# Substitutions in a minibinder against a YhcG N-terminal domain

A tryptophan near the end of the target chain offers a broad aromatic ring for a binder to pack against. It belongs to a bacterial YhcG N-terminal domain-containing protein, at a site formed by helices and a glycine-containing loop. All structures and binding effects described here come from computation, and none has been measured.

Target sequence: MEIAHISQEYIQAVKDIKSAILKSRYAAAKQANKELLKLYYSVGGYVSAHSRDGYWGSNAIESIAKGLQQELPGLRGFSARNIKNMRMFYEQWSP

Starting binder, 63 residues: MSEERKKRFAERYDEIGNRKVFEARAEKAEENGIDGLAPLTDFEYMNVMIDAFQEVLEEMLAE

The two are predicted to dock like this:
């Protein structure tokens, strides 16, 4: 059967292309993770500024988390608890 | 000073996050009767990575 012979002729090309695909996917994931950390830092900084020198009271962060869940259904990770953690992250890791 | 802590945080975040993503993809595959790993939506991925962020933050603050 010609199928096995053809497969064998292209085995190295398949390996090379598979490797490139996986490498590209890993690089994309790593960049996405980096962008998420930047996001948490930026959100943390925004909340930190409004909490320390701004008008925001104790329930403001909870209202923001609620609003985010309404605007972005399915994105559950931006709870009030996690937004406060982003504030702490900013305050601990900023210059 | 803070550059070393930033680098350690990012490394731990990647390590823990990638493991959690793999686990979430396996769990979703099992729930849906899929052999192997299921894809995550963008929001599912973000939810998993925020869990990793919280874990690393707790780890680093306890040092």
């Amino acid at each position: 059967m010609e199928i096995a012979h053809i497969s064998q002729e292209y085995i190295q090309a398949v390996k090379d292309i598979k490797s490139a695909i996986l490498k590209s996917r890993y690089a994309a994931a790593k960049q996405a993770n980096k962008e998420l950390l930047k996001l948490y830092y930026s959100v943390g900084g925004y909340v930190s500024a409004h909490s320390r020198d701004g008008y925001w009271g104790s329930n403001a962060i909870e209202s923001i988390a609620k609003g985010l869940q309404q605007e972005l259904p399915g994105l559950r990770g931006f709870s009030a608890r996690n937004i406060k953690n982003m504030r702490m992250f900013y305050e601990q890791w900023s210059p | 000073m803070s550059e070393e802590r930033k680098k350690r945080f990012a490394e731990r975040y990647d390590e823990i996050g990638n493991r959690k993503v793999f686990e979430a993809r396996a769990e979703k595959a099992e729930e849906n009767g899929i052999d192997g790993l299921a894809p995550l939506t963008d929001f599912e991925y973000m939810n998993v990575m925020i869990d990793a962020f919280q874990e690393v933050l707790e780890e680093m603050l306890a040092e």

The binder meets the site with two helices. The first lies against the target's Asn33, Leu37 and Trp93, while the second runs from the target loop at Leu72 to Phe78, past Tyr40, to Trp93. Each step makes substitutions in the running best, which at first is the starting binder.

## Step 1: A10V + D14N

The binder's Ala10 grazes the target's Leu37, and its Asp14 hydrogen-bonds to the target's Asn33. The variant is predicted to bind better and becomes the running best.

Val10 lightly touches both Leu37 and Trp93, and Asn14 keeps the hydrogen bond. New bonds link the binder's Met1, Lys6 and Tyr13 to the target backbone. The first helix may sit more snugly, although neither substitution can be credited alone.

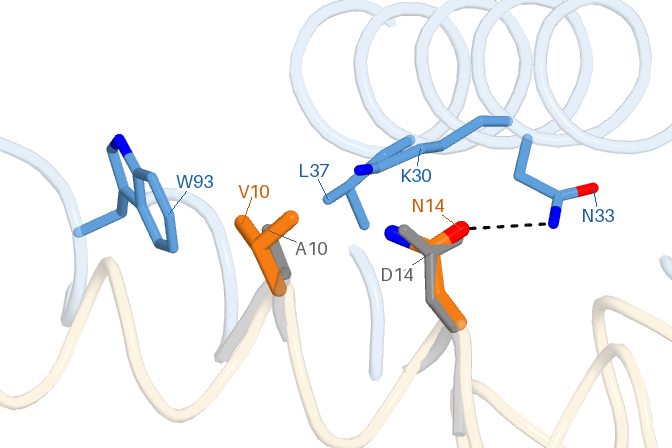
D14N and A10V beside target Lys30, Asn33, Leu37 and Trp93, with old side chains gray, new ones orange and target residues blue. Throughout, dashed lines are the polar contacts of just the one model drawn; a bond that most other predictions lack is treated as absent in the text.

## Step 2: R25Y

The binder's Arg25 lies close to a like charge, the target's own Arg25. With tyrosine here, predicted affinity is lower, and the substitution is dropped.

Tyr25 hardly reaches the target arginine, and the binder's Tyr13 loses its packing on target Tyr40. Removing an apparent repulsion is no guarantee of a gain.

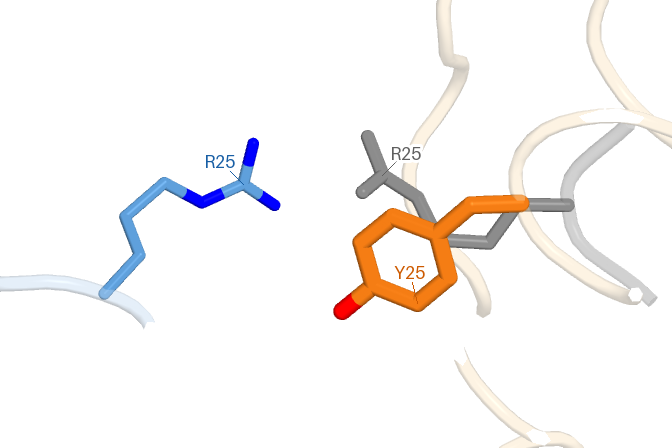
R25Y beside the target's Arg25.

## Step 3: V10I + I50H + F53L + L57H

Binder Val10 brushes the target's Leu37 and Trp93. Ile50 packs on target Tyr40, Gly77, Phe78 and Asn82; Phe53 on Leu37, Tyr40, Asn85, Met86 and Phe89; and Leu57 on Asn85, Met88 and Phe89. This set is predicted to bind far worse and is discarded.

Ile10 packs on Trp93, and His50 hydrogen-bonds to Asn82 and the Gly77 backbone. However, Leu53 reaches only Tyr40, and His57 only Met88. The new polar bonds probably cannot repay so much lost hydrophobic packing.

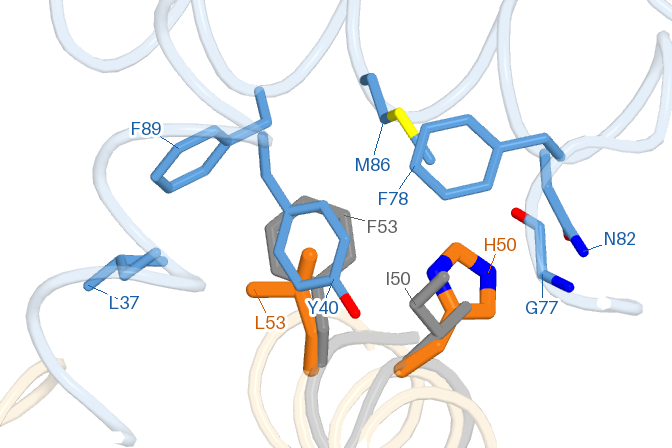
I50H and F53L among target Leu37, Tyr40, Gly77, Phe78, Asn82, Met86 and Phe89.

## Step 4: Y13W + F43V + Y45Q + N47K

Binder Tyr13 contacts the target's Asn33, Leu37 and Tyr40, and Tyr45 contacts Asn33 and Leu36. On the target loop, Phe43 covers Leu72 to Leu75, while Asn47 hydrogen-bonds to the backbone of Gly74, Arg76 and Gly77. The variant ranks far lower and is not kept.

No reliable binding arrangement emerges. Changing both loop-binding residues at once may be responsible, as may the bulk of tryptophan at position 13.

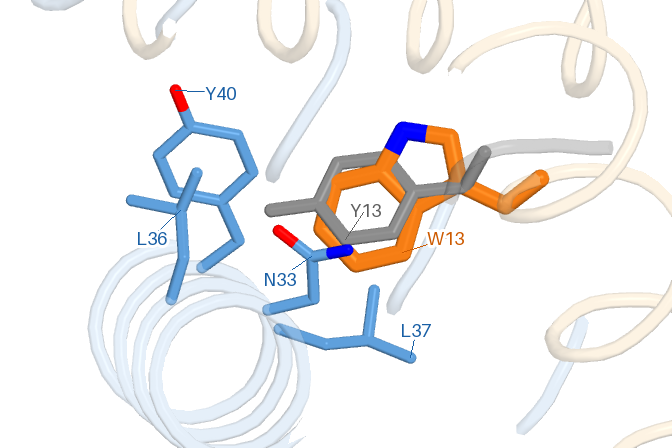
Y13W with target Asn33, Leu36, Leu37 and Tyr40.

## Step 5: M46L + F53L

The binder's Met46 rests on target Leu36 and Leu75, and Phe53 fills the space bordered by target Tyr40, Met86 and Phe89. The pair is predicted to impair binding greatly, so the running best stands.

The complex cannot be modelled with confidence, even though both replacements are hydrophobic. Shape probably matters: leucine has neither methionine's flexible reach nor phenylalanine's flat face.

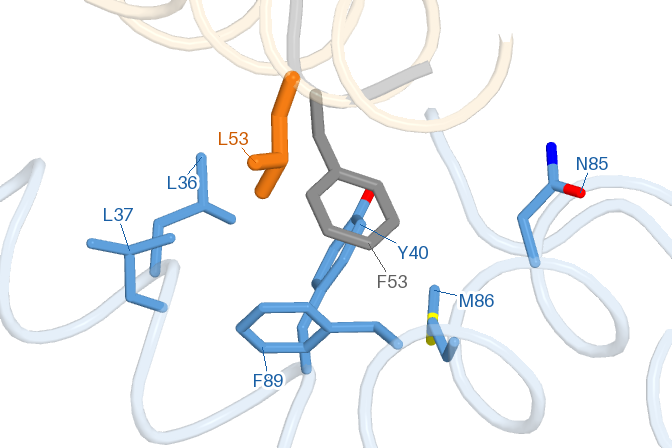
F53L with target Leu36, Leu37, Tyr40, Asn85, Met86 and Phe89.

## Step 6: N14W + Y45I + M49A + F53Y

Binder Asn14 and Tyr45 hydrogen-bond to the target's Asn33, Met49 packs on Asn33 and Leu36, and Phe53 sits against Tyr40, Met86 and Phe89. Predicted affinity is much lower, and the set is rejected.

The binder's placement is uncertain. The substitutions strip partners from Asn33 and add a hydroxyl where the surroundings are largely nonpolar, and either could be costly.

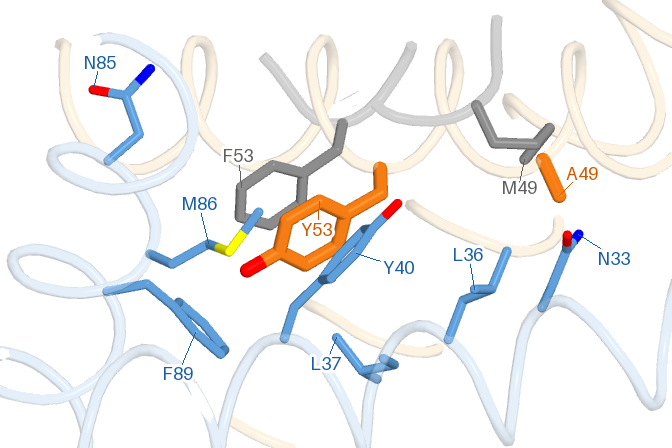
F53Y and M49A with target Asn33, Leu36, Leu37, Tyr40, Met86 and Phe89.

## Step 7: N14D + M49A + F53M + L61E

Along with Asn14 and Met49 at target Asn33, and Phe53 at target Tyr40 and Phe89, this step changes the binder's Leu61, which packs on target Met88. The combination is predicted to be strongly deleterious and is set aside.

Again there is no trustworthy model of the complex. Each variant so far that replaces Phe53 has fared badly, which implicates the ring, though it is never changed alone.

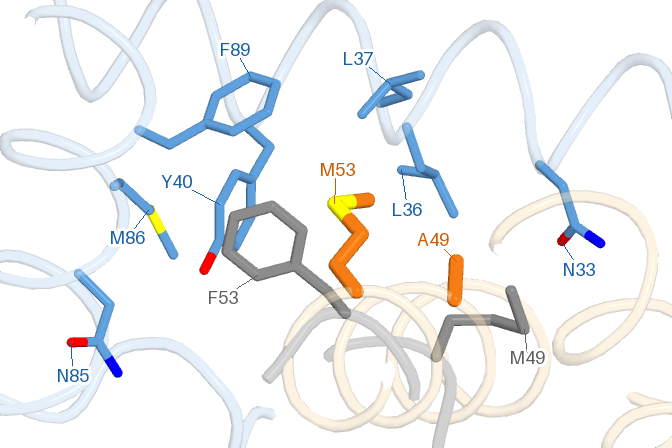
F53M and M49A with target Asn33, Leu36, Leu37, Tyr40, Met86 and Phe89.

## Step 8: N14Y + Y45R + N47Q + I50M

Binder Asn14 and Tyr45 bond to the target's Asn33, Asn47 bonds to the loop backbone, and Ile50 lies between the loop and target Tyr40. The variant ranks far lower and goes no further.

Its position on the target is unresolved. One plausible cause is that glutamine, a methylene longer than asparagine, carries its amide past the backbone groups it needs to meet.

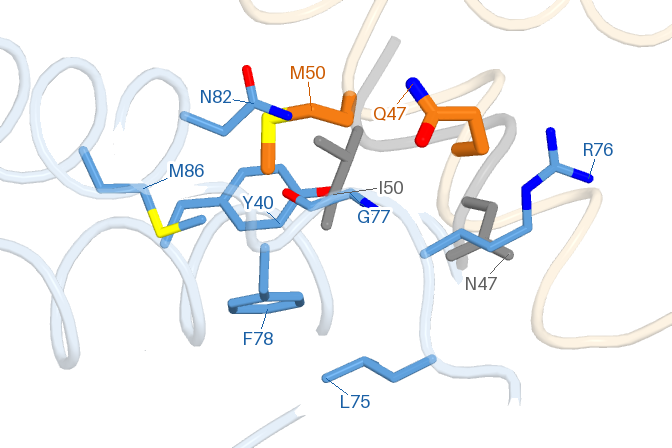
I50M and N47Q with target Tyr40, Leu75, Arg76, Gly77, Phe78 and Asn82.

## Step 9: I50A

The binder's Ile50 packs on target Tyr40, Gly77, Phe78 and Asn82. Alanine is predicted to improve binding, and this variant becomes the running best.

Ala50 touches only Gly77. Binder Tyr13 also loses its packing on Tyr40, and Asn47 its bond to Gly77, so the contacts do not explain the gain. Perhaps the branched isoleucine crowds this spot.

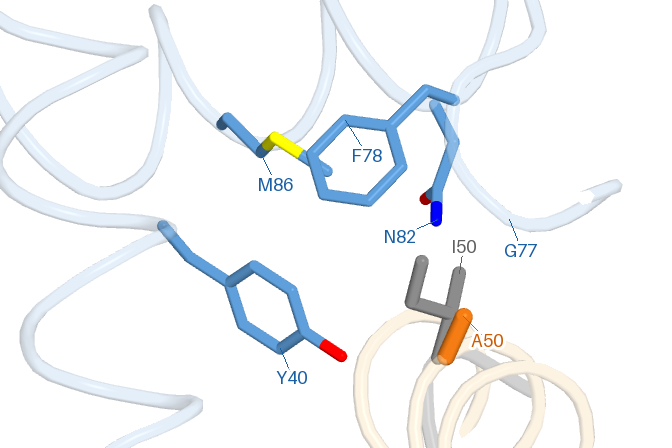
I50A with target Tyr40, Gly77, Phe78, Asn82 and Met86.

## Step 10: F9L + Y45G + M46T + L57T

In the running best, Phe9 packs on the target's Phe89 and Trp93, Tyr45 contacts Asn33 and Leu36, Met46 packs on Leu36 and Leu75, and Leu57 on Asn85. Together the substitutions are predicted to be neutral, and they are not adopted.

Leu9 keeps Phe89 and Thr46 keeps Leu75, while Gly45 makes no lasting contact and Thr57 only light ones. In possible compensation, binder Val10 packs on Leu37 and Trp93, and the Ala50 backbone bonds to target Asn82. None of the four original side chains appears indispensable here.

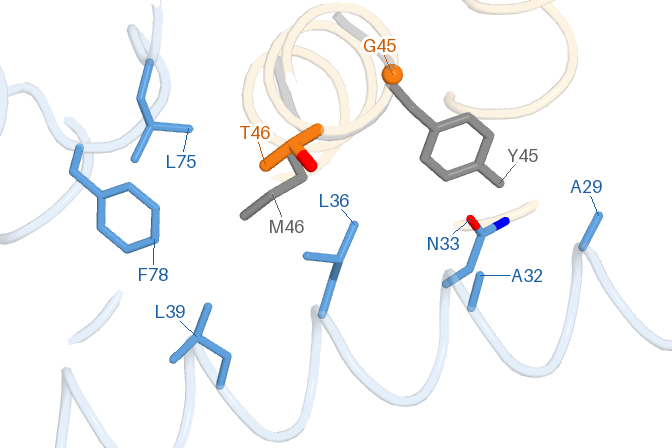
M46T and Y45G near target Ala29, Asn33, Leu36, Leu39, Leu75 and Phe78.

## Step 11: K6E + Y13F + N18M + Q54A

Binder Lys6 packs on the target's Trp93 and bonds to its backbone. Tyr13 packs on Asn33 and Leu37 and bonds to the Asn33 backbone, Asn18 bonds to Asn33, and Gln54 skims Arg81, Asn82 and Asn85. Predicted affinity is higher, and all four substitutions are carried forward.

Phe13 packs on Asn33, Leu36, Leu37 and Tyr40, and Met18 reaches a new patch at target Tyr26 and Ala29. Glu6 and Ala54 make only faint contact, but binder Arg5 and Leu57 now pack on Trp93. Arg5 also bonds to the target's Gln92 backbone as Met1 lets go of it. Trading hydrogen bonds for broader nonpolar burial may account for the gain, which belongs to the set as a whole.

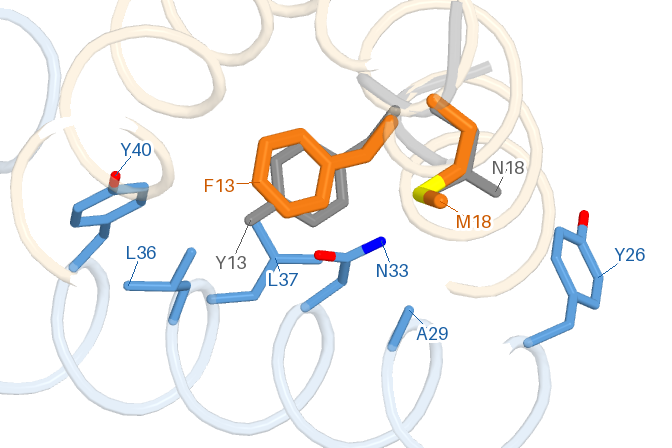
Y13F and N18M with target Tyr26, Ala29, Asn33, Leu36, Leu37 and Tyr40.

## Step 12: E6K + F13M + Y45A + N47T

The binder's Glu6 grazes target Trp93, Phe13 spans Asn33 to Tyr40, Tyr45 bonds to Asn33, and Asn47 bonds to the Gly74 and Arg76 backbone. This variant is predicted to bind much worse and is dropped.

Lys6 packs on Trp93 again, but Met13 holds only Leu37 and Ala45 has no stable partner. Thr47 loses the loop hydrogen bonds, and binder Phe43 slips off Leu72 and Pro73. The interface probably weakens at both the central helix and the loop.

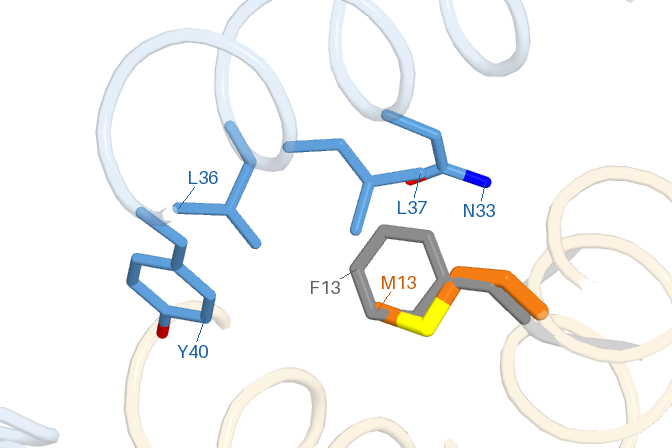
F13M with target Asn33, Leu36, Leu37 and Tyr40.

## Step 13: L61V

Binder Leu61 packs on the target's Met88, Gln92 and Trp93. Valine leaves predicted affinity about the same, so leucine stays.

Val61 retains only Met88, and binder Phe13 loses target Tyr40. This end of the helix seems to tolerate a smaller hydrophobic residue.

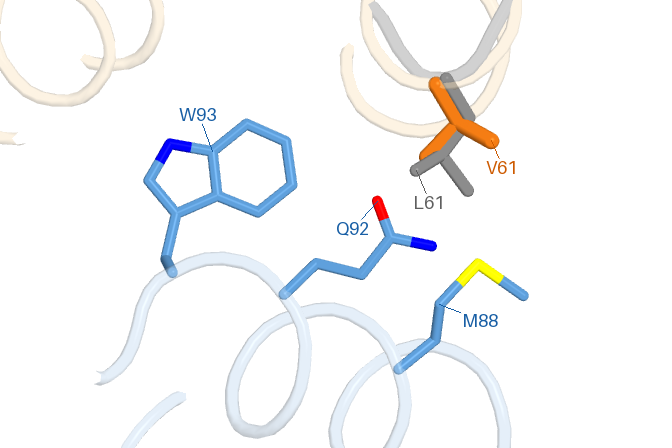
L61V with target Met88, Gln92 and Trp93.

## Step 14: N14D

The binder's Asn14 hydrogen-bonds to target Asn33. Restoring the original aspartate is predicted to be neutral, and the running best is unchanged.

Asp14 keeps the bond and also packs on target Lys30. Either side chain can accept a hydrogen bond, which hints that A10V mattered more in step 1, although the rest of the binder has since changed.

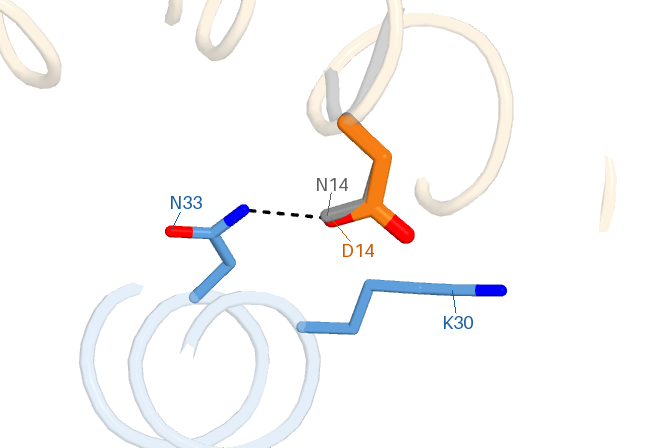
N14D with target Lys30 and Asn33.

## Step 15: L57E

Binder Leu57 lies against the target's Asn85, Met88, Phe89 and Trp93. Glutamate is predicted to impair binding and is not retained.

Glu57 bonds to the Phe89 backbone but packs only on Asn85. Binder Arg5 loses its bond to Gln92, and Phe13 loses Leu36 and Tyr40. Since threonine was tolerated here in step 10, the likely problem is a charge in a mostly nonpolar patch.

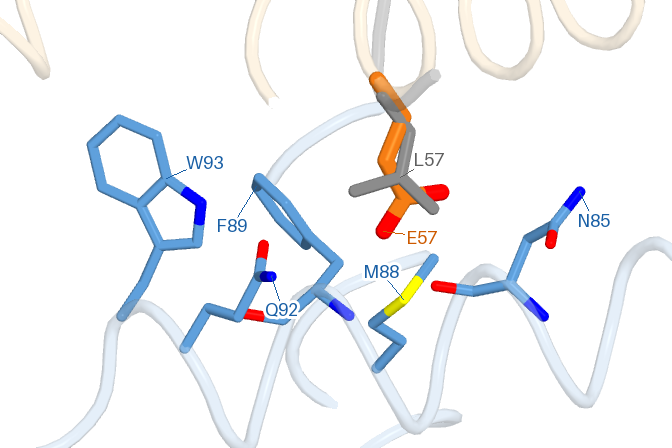
L57E with target Asn85, Met88, Phe89, Gln92 and Trp93.

## Step 16: N47D

The binder's Asn47 packs on target Arg76 and bonds to the backbone of Gly74 and Arg76. With aspartate the design ranks lower, so asparagine remains.

Asp47 forms a salt bridge with Arg76 but loses the backbone bonds, and binder Phe13 and Phe43 both lose some packing. An amide can donate hydrogen bonds to backbone carbonyls and a carboxylate cannot, which may outweigh the charge pairing.

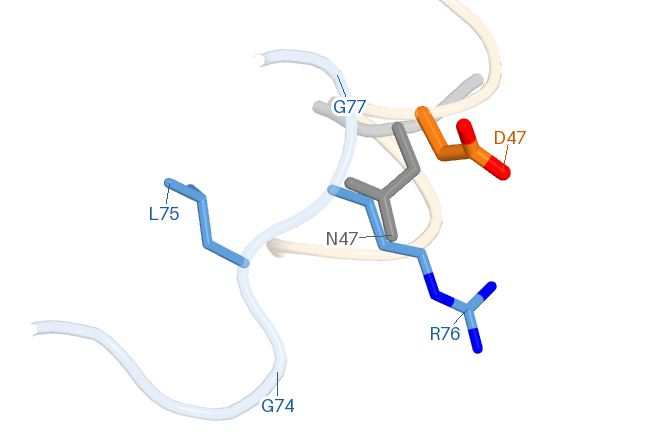
N47D with target Gly74, Leu75, Arg76 and Gly77.

## Step 17: S2W + M18N + Y45V + M49Q

Binder Ser2 just touches the target's Trp93, Met18 packs on Tyr26 and Ala29, Tyr45 bonds to Asn33, and Met49 packs on Asn33 and Leu36. The set is predicted to be deleterious and is left behind.

Trp2 adds no real packing, and Val45 has no consistent contact. Asn18 and Gln49 both bond to Asn33, and Gln49 still packs on Leu36. However, the Tyr26 patch is vacated, and binder Phe13 loses Leu36 and Tyr40. Extra bonds to Asn33 seem a poor exchange for this packing.

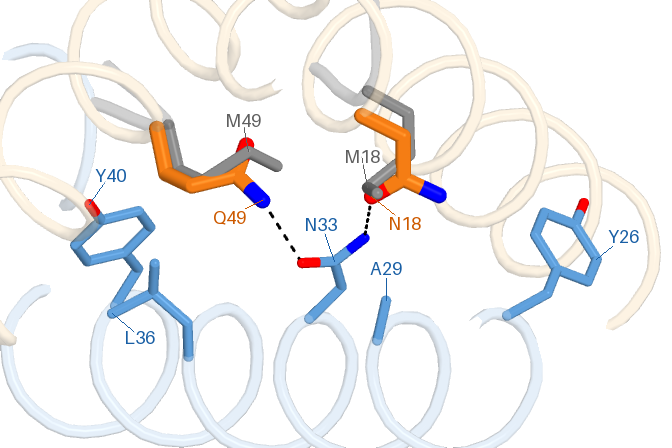
M49Q and M18N with target Tyr26, Ala29, Asn33, Leu36 and Tyr40.

## Step 18: F9K + F13W + N47D + L57D

Binder Phe9 and Leu57 both pack on the target's Phe89 and Trp93, Phe13 covers Asn33 to Tyr40, and Asn47 holds the loop. The variant is predicted to bind far worse and is discarded.

The binder docks differently, with Lys9 on Trp93, Trp13 moved over to Phe89 and Trp93, and neither aspartate in steady contact. Charging two hydrophobic positions while losing the loop bonds probably destabilizes the original arrangement.

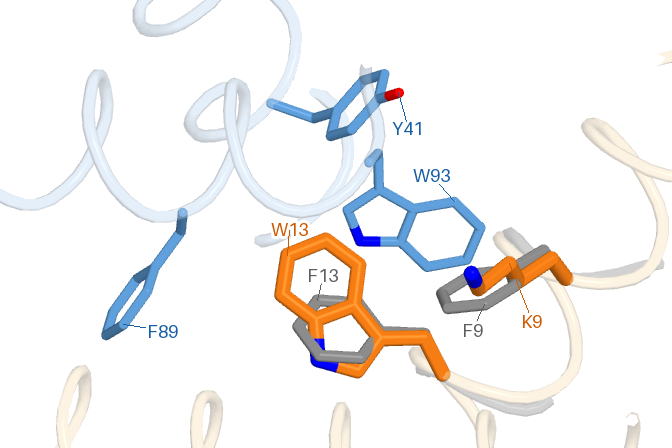
F13W and F9K with target Tyr41, Phe89 and Trp93, the old binder superimposed on the new pose.

## The resulting design

The best design overall is that of step 11, which carries K6E + A10V + Y13F + D14N + N18M + I50A + Q54A. It ranks far higher than the start, and its interface is modelled with confidence.

Final sequence: MSEEREKRFVERFNEIGMRKVFEARAEKAEENGIDGLAPLTDFEYMNVMADAFAEVLEEMLAE

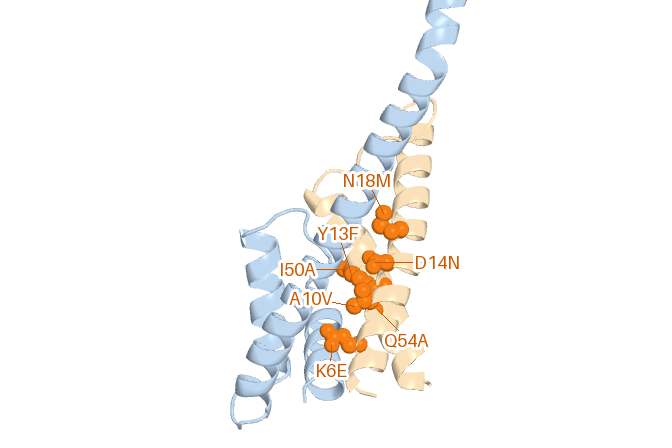
The whole final complex, with the target pale blue, the binder pale orange and side chains that differ from the start shown as orange spheres.

## What this target wants

The predictions favor a broad hydrophobic face centered on binder Phe13 and Phe53, covering the target's Leu36, Leu37, Tyr40, Met86 and Phe89. Binder Met49 adjoins this core, and Met18 extends it to target Tyr26 and Ala29. The evidence for these residues comes from combined substitutions, so their individual contributions are uncertain.

At the target loop, the predictions favor an amide at binder position 47 that bonds to the backbone, with Phe43 packed alongside and a small alanine at 50. Around target Trp93, they favor uncharged, generally nonpolar side chains at binder positions 9, 57 and 61, with some freedom in size. Binder position 14 can meet target Asn33 with either asparagine or aspartate, and positions 45 and 46 show some tolerance.

The changes to avoid, by these predictions, are an acidic residue at binder position 47 or 57, tyrosine at 25, and replacement of the central phenylalanines. New hydrogen bonds and salt bridges are not expected to help when they come at the cost of nonpolar packing or the hold on the loop backbone.